User: The target is a TPM domain-containing protein from Jeotgalibacillus, possibly just one domain of it.

Target sequence: MNASGMLRGYASKAMPNDAYFAHVTKTMEKQLKQWDSDYELFVNTTDGYRIAVLLGEKRYASALSVEEWDTLQQNAPFSVDRAIWQQLQEQGLEVKTGFGDYIEKVFGGFMSN

Starting minibinder: GLSPETVAAIEPLLENMGEHADEYEDLYLAVRYSGDAERALSLFRAVAAEWSPEDRRVAEEFIRKVRRLVREDRAQ

Predicted complex (target, then binder):
Amino acid sequence: MNASGMLRGYASKAMPNDAYFAHVTKTMEKQLKQWDSDYELFVNTTDGYRIAVLLGEKRYASALSVEEWDTLQQNAPFSVDRAIWQQLQEQGLEVKTGFGDYIEKVFGGFMSN
Amino acid sequence: GLSPETVAAIEPLLENMGEHADEYEDLYLAVRYSGDAERALSLFRAVAAEWSPEDRRVAEEFIRKVRRLVREDRAQ
Repeated sequence: MNASGMLRGYASKAMPNDAYFAHVTKTMEKQLKQWDSDYELFVNTTDGYRIAVLLGEKRYASALSVEEWDTLQQNAPFSVDRAIWQQLQEQGLEVKTGFGDYIEKVFGGFMSN
Repeated sequence: GLSPETVAAIEPLLENMGEHADEYEDLYLAVRYSGDAERALSLFRAVAAEWSPEDRRVAEEFIRKVRRLVREDRAQ
């Protein structure tokens, strides 16, 4: 884990779940819009952490319970990002090269300690 | 955490951070939400250590500003 991941992890462990969800979804929306400006991202926190991603007629969804979210948020940097992206990818969302090294950090691994 | 006034003072400093914007955002979140701003600043300095000399100078200036604002927040 490089210093960048350590800093992100320090921030995430300190943040309330809802604040971190807002941060992660903002980051994901930035990434989606970079790939195609027609992507739209919608969120709902009424019952767990839910995301809908739309591109024209294509629709993708992600959901994590509060308990799953908190466990992932406390586990490692980018762990919630990876869970969400994996759920979207399983539904056919094309994951491409991202801004900076964001996608590499999400999928390239994480330090467990 | 930090008072709303101190948060409002730090947020404008994040504008136009160029290619390092995400790292500055991570620092801001760590400072805002942790009880130990000095540890967050120390991690950020390690992040910036691989940056160009000019970017390191900008990072050190940012560190000084944030540290001052945090100290002023604690004095209230």

All structures and binding outcomes here are computed rather than measured.

The first step is E25N, in the binder's helix 2, where E25 only grazes the target's H23 and K26. What happens?

Reply: Predicted affinity decreases, so the starting design remains the incumbent. N25 makes no lasting contact with the target. The shorter, neutral side chain probably gives up a weak attraction to the target's K26 and offers nothing in return.

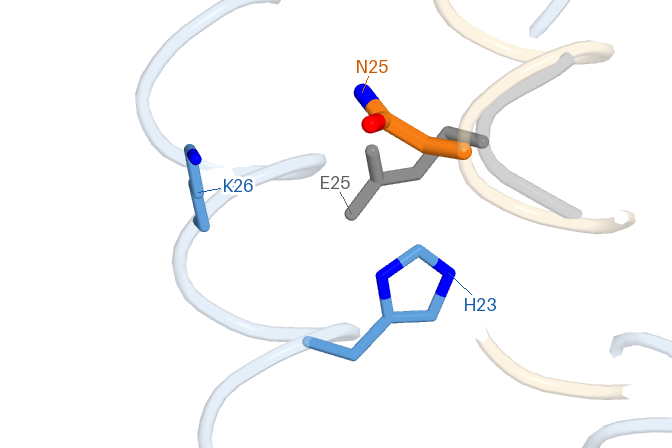
E25N near the target's H23 and K26, with the old side chain in gray, the new one in orange and target residues in blue. Dashes in these pictures mark polar contacts in a single prediction; the description keeps to bonds found in a majority of the models.

User: What about D26Y with Y33M, both in helix 2? D26 lies against the target's L7 and R8, and Y33 covers its A14, M15 and P16.

Reply: The predicted effect is strongly negative, and the pair is dropped. The binder can no longer be placed reliably, so there are no new contacts to read. A ring may be too bulky at 26, or methionine may be a poor substitute for the broad face of Y33.

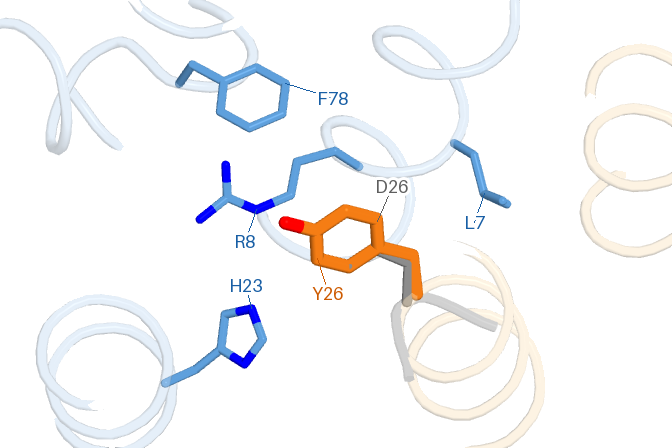
D26Y with the target's L7, R8, H23 and F78.

User: In helix 3, V47 rests on the target's A3 and L7. How does V47F fare?

Reply: It lowers predicted affinity, and V47 stays. F47 keeps both partners and also reaches the target's S4, so the contacts alone don't explain the loss. The ring may be too large to sit comfortably against this end of the target helix.

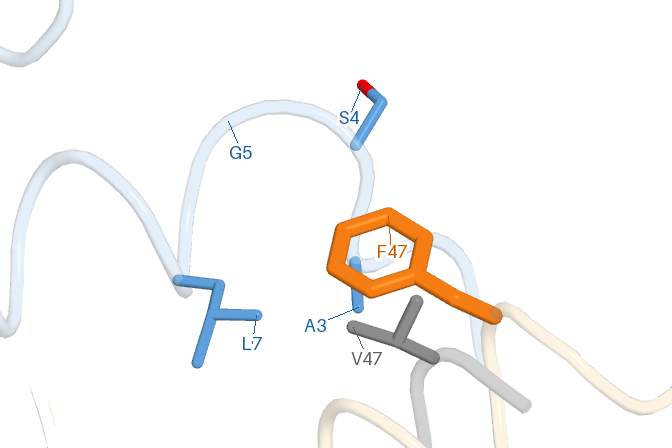
V47F beside the target's A3, S4, G5 and L7.

User: Next come D36H and F44N. D36, in a binder loop, brushes the target's Y10, while F44 in helix 3 leans on the target's L7.

Reply: Together they have a negative predicted effect and are set aside. H36 settles against Y10, but N44 hardly reaches L7. The binder's L27 picks up L7, while its D26, A30 and A40 lose their contacts with the target's L7, A11 and Y10, respectively. A small polar residue at 44 plausibly unsettles the hydrophobic packing, though the two changes can't be separated.

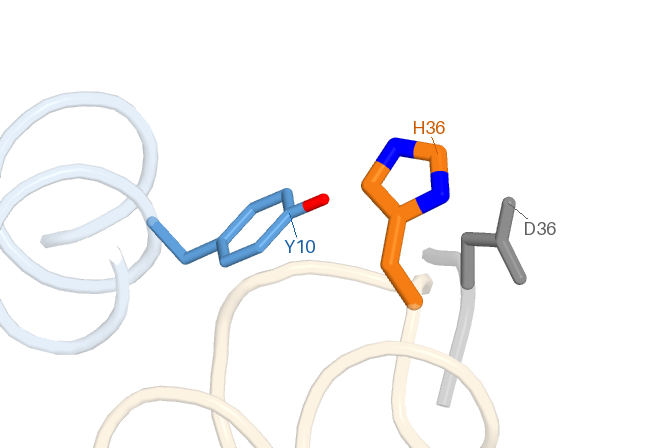
D36H next to the target's Y10.

User: R39 and A40 in helix 3 both touch the target's Y10. What do R39A and A40G do?

Reply: Predicted affinity is essentially unchanged, and the incumbent stands. A39 still meets Y10, while G40 only skims the target's L7 and Y10. This suggests that neither the long charged side chain at 39 nor the methyl group at 40 is essential.

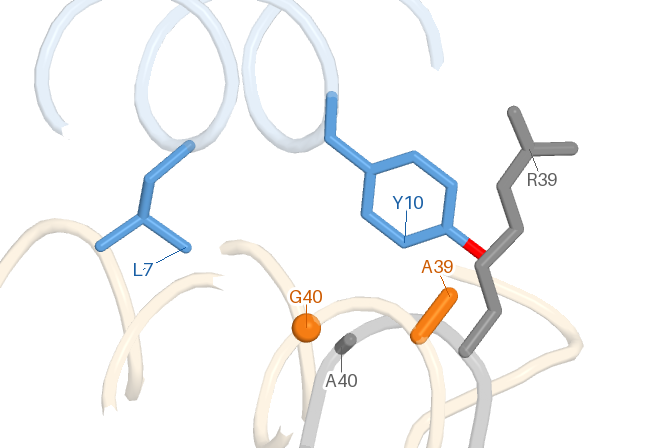
R39A and A40G with the target's L7 and Y10.

User: And A30T? This helix 2 alanine sits against the target's Y10 and A11.

Reply: The predicted effect is negative, so alanine is retained. T30 hydrogen-bonds to the target's backbone at L7 and A11 and contacts L7 and Y10, and the binder's R39 gains a hydrogen bond to Y10. However, the binder's S34 and A40 come away from Y10. A branched side chain seems to crowd a spot where the helices meet closely, at a cost the new bonds don't repay.

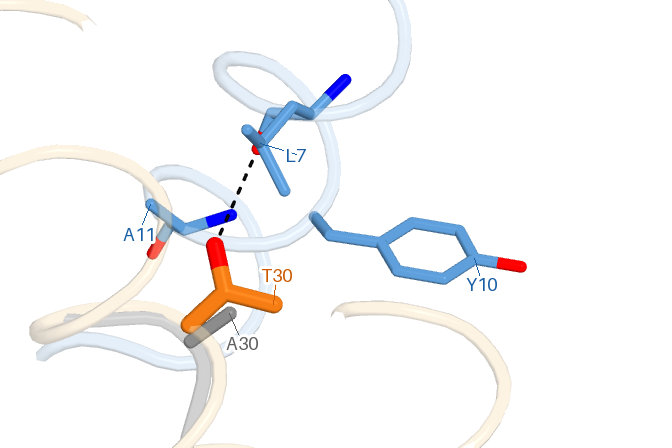
A30T among the target's L7, Y10 and A11.

User: At the end of helix 2, S34 touches the target's Y10. What comes of S34D?

Reply: Predicted affinity goes down, and the change is discarded. D34 loses Y10 and makes only glancing contact with the target's A14. A carboxylate is costly to strip of water, and this largely nonpolar patch probably offers it no compensation.

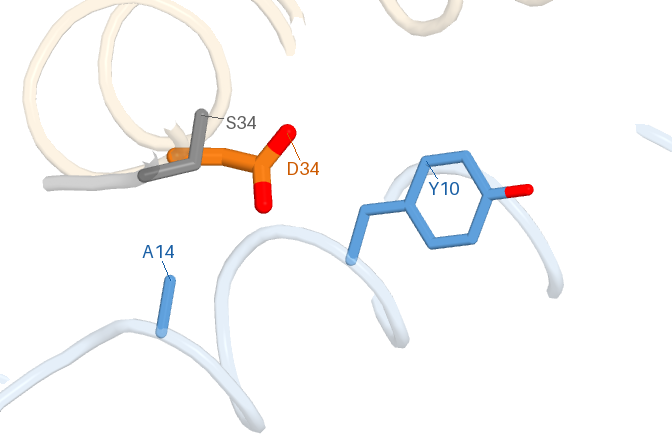
S34D near the target's Y10 and A14.

User: Take L43F with A46N, in helix 3. L43 nestles among the target's M6, L7 and Y10, and A46 just reaches its A3.

Reply: This step decreases predicted affinity and isn't kept. F43 has the same partners as leucine, and N46 stays marginal. The binder's L27 and D36 gain contact with the target's L7 and Y10, respectively, while its A40 loses Y10. Those shifts could reflect the interface making room for a ring, but asparagine may share the blame.

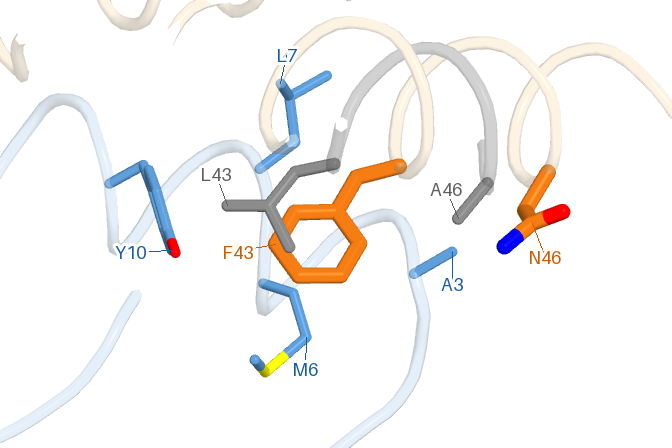
L43F and A46N with the target's A3, M6, L7 and Y10.

User: How about E25Y with S34T? E25 is loosely near the target's H23 and K26, and S34 contacts its Y10.

Reply: The predicted effect is positive, and this design becomes the incumbent. Y25 lies against H23, while T34 keeps Y10 and adds the target's A14. A ring likely supplies surface that asparagine lacked at 25, and threonine adds a methyl group without the charge aspartate brought to 34. Either change, or both, could account for the gain.

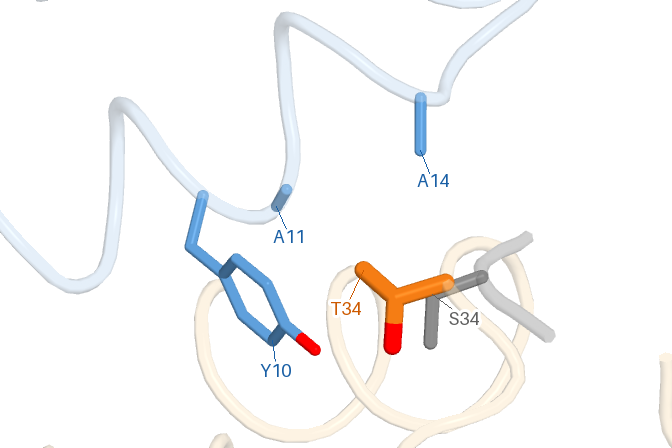
S34T beside the target's Y10, A11 and A14.

User: On that new incumbent, what do R39N and L43F do? R39 touches the target's Y10, and L43 its M6, L7 and Y10.

Reply: Predicted affinity falls sharply, and neither is carried forward. No dependable bound arrangement emerges. F43 has now appeared in two unfavorable pairs, whereas replacing R39 with alanine was tolerated alongside A40G. That casts suspicion on the ring, although N39 may do harm of its own.

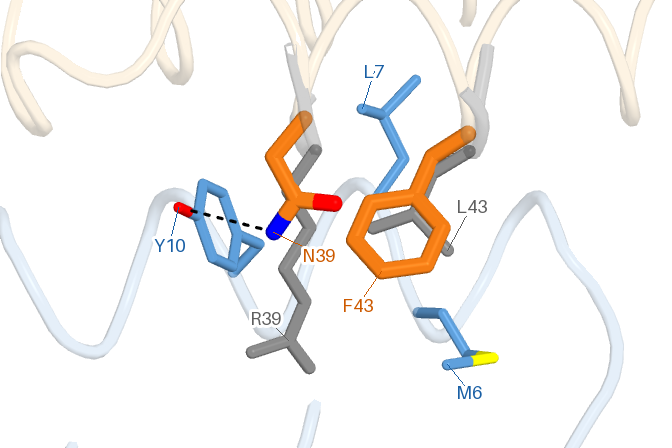
R39N and L43F with the target's M6, L7 and Y10.

User: The next step combines D36E and F44M. In the incumbent, D36 has a backbone hydrogen bond with the target's Y10, and F44 rests on the target's L7.

Reply: The result is a large negative predicted effect, leaving the incumbent in place. E36 still hydrogen-bonds to Y10, but M44 has little contact with L7. As with asparagine, replacing F44 loosens that contact, so its ring may brace the interface. Both steps also alter D36, however, which leaves the cause open.

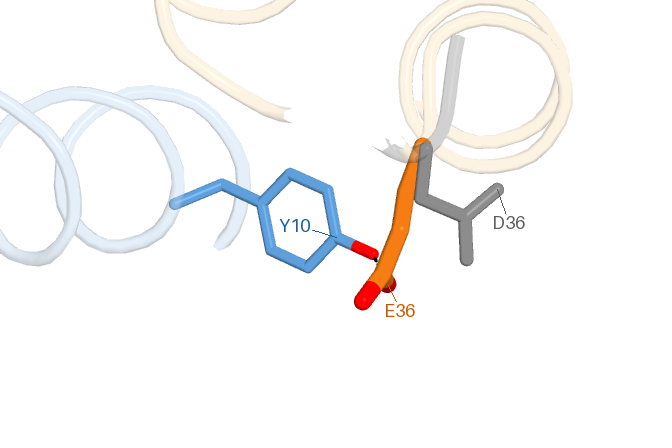
D36E by the target's Y10.

User: What follows from A30V with Y33E? A30 faces the target's Y10 and A11, and Y33 spans its A14, M15 and P16.

Reply: Predicted affinity decreases steeply, and the pair is rejected. The modelled complex is too uncertain to assign contacts. Valine is branched like the threonine that fared poorly at 30, and glutamate puts a charge where a ring covered nonpolar residues, so both are plausible causes.

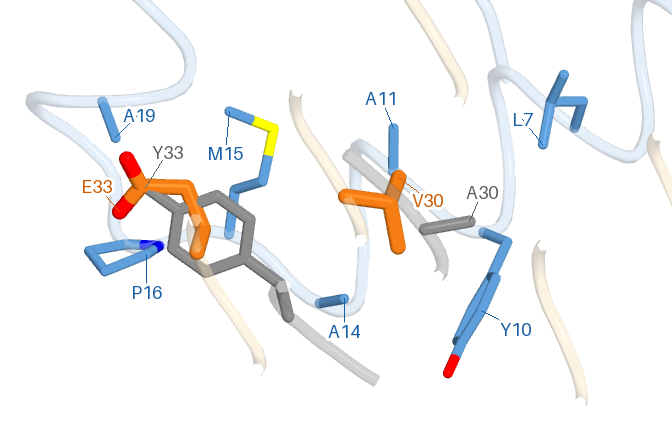
A30V and Y33E with the target's L7, Y10, A11, A14, M15, P16 and A19.

User: E23 in helix 2 sits close to the target's D101, another negative charge. What does E23D do?

Reply: It increases predicted affinity and joins Y25 and T34 in the incumbent. D23 hydrogen-bonds to the target's S4 and forms a salt bridge with its K105. The binder's D26 also gains a salt bridge to the target's R8, while V47 loses a contact with S4. The shorter side chain apparently positions the charge better, even though the target's D101 remains nearby.

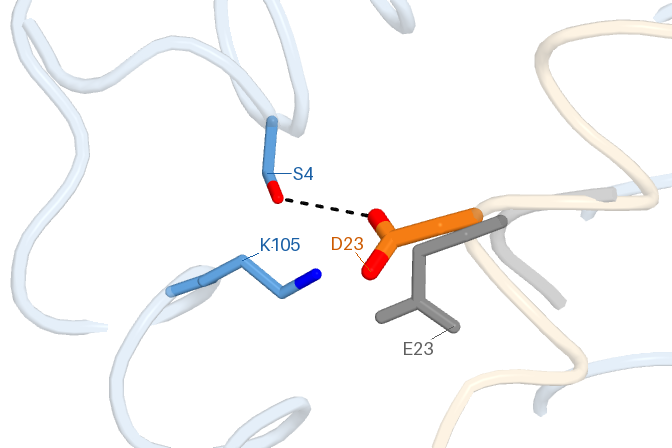
E23D with the target's S4 and K105.

User: Now D26S with L41F. D26 lies against the target's L7 and R8 and is salt-bridged to R8. L41, in helix 3, has no consistent target contact.

Reply: Here the predicted effect is positive, and both changes enter the incumbent. S26 still touches L7 and R8, and F41 stays off the interface. The binder's D22 trades its salt bridge with the target's K30 for bridges to R8 and K105 and gains contact with the target's F78, while the binder's A40 loses Y10. A small, neutral residue at 26 may free R8 to pair with D22, though F41 could also help through the binder's own fold.

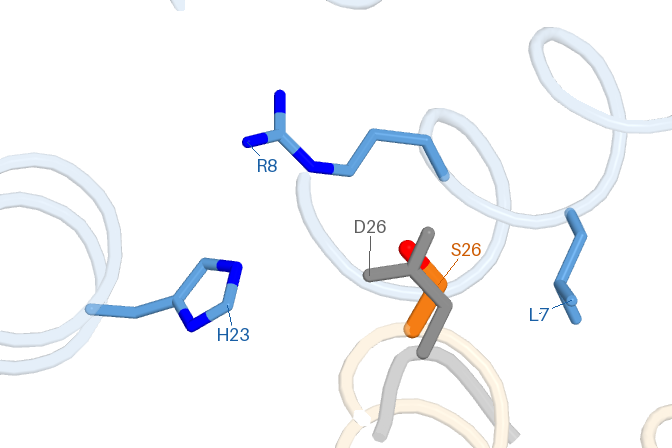
D26S near the target's L7, R8 and H23.

User: What about L29R and A40P? L29 in helix 2 contacts the target's M15 and H23, and A40 in helix 3 lightly touches its L7 and Y10.

Reply: Predicted affinity drops substantially, so the incumbent holds. R29 keeps both partners and hydrogen-bonds to H23, and P40 meets Y10. The binder's E19 reaches the target's G100. Its D22 gains hydrogen bonds to the target's H23 and T27 but loses F78, F99 and the bridge to K105. A partly buried charge at 29 may disturb that network, or proline may distort helix 3.

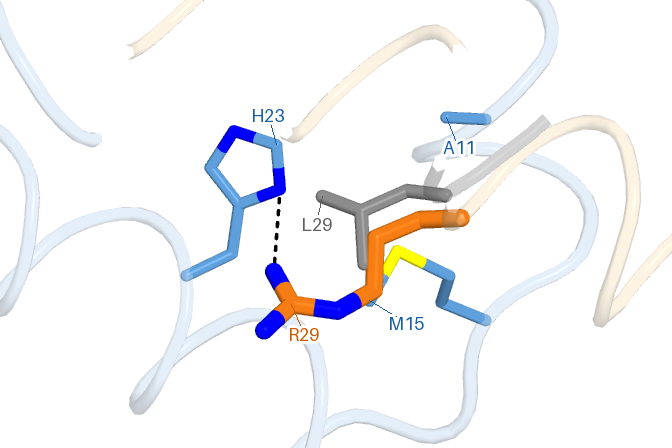
L29R among the target's A11, M15 and H23.

User: And D23M with L43M? D23 bonds to the target's S4 and K105, close to its D101, and L43 contacts the target's M6, L7 and Y10.

Reply: The predicted effect is negative, and the changes are not adopted. M23 merely rests on S4, without the hydrogen bond or salt bridge, and M43 loses M6. The binder's E19 gains the target's G100, but its D22 loses F78 and K105. Escaping the repulsion from D101 probably doesn't offset the lost polar bonds, and methionine may also fit less well at 43.

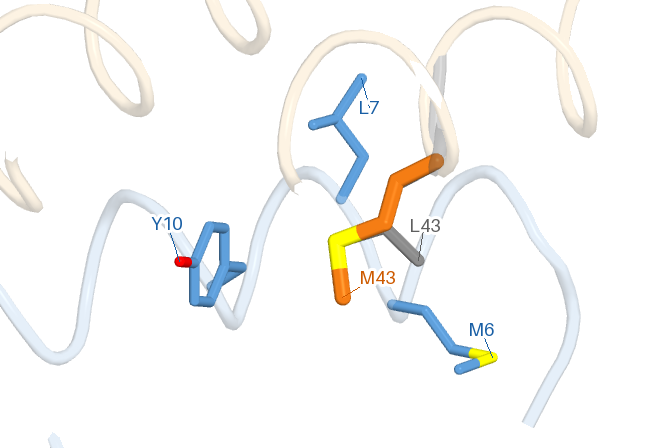
L43M with the target's M6, L7 and Y10.

User: Which design comes out best overall?

Reply: The one carrying E23D, E25Y, D26S, S34T and L41F. Its predicted affinity is far higher than the starting design's, and its interface is modelled with confidence.

Final sequence: GLSPETVAAIEPLLENMGEHADDYYSLYLAVRYTGDAERAFSLFRAVAAEWSPEDRRVAEEFIRKVRRLVREDRAQ

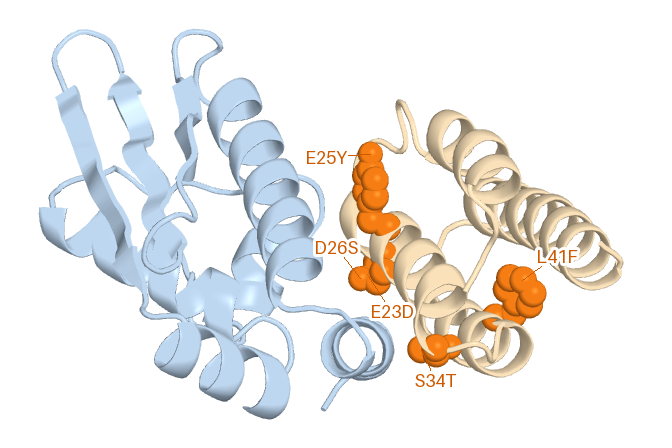
The whole final complex, with the target in pale blue, the binder in pale orange and side chains that differ from the start as orange spheres.

User: So what does this target want from a binder?

Reply: The predictions favor close, mostly nonpolar packing by binder helices 2 and 3 along the target's A3 to P16, centered on L7 and Y10. In helix 2, that means a tiny A30, L29 against the target's M15 and H23, and an aromatic Y33 over its A14 to P16. The favored design also has a ring at 25 beside the target's H23 and a small, uncharged T34 by its Y10. In helix 3, L43, F44 and V47 cover the target's A3, M6, L7 and Y10, while 39 and 40 tolerate alanine and glycine.

At the polar edge, the predictions favor short acidic side chains, with binder D22 bridging to the target's R8 and K105, D23 bonding to its S4 and K105, and a small S26 alongside.

They disfavor threonine at 30, phenylalanine at 47, asparagine at 25 and aspartate at 34. On the weaker evidence of paired changes, they also argue against rings at 26 or 43, removing the rings at 33 or 44, arginine at 29, proline at 40 and losing the acid at 23. Throughout, a snug fit appears to matter more than extra bulk or extra hydrogen bonds.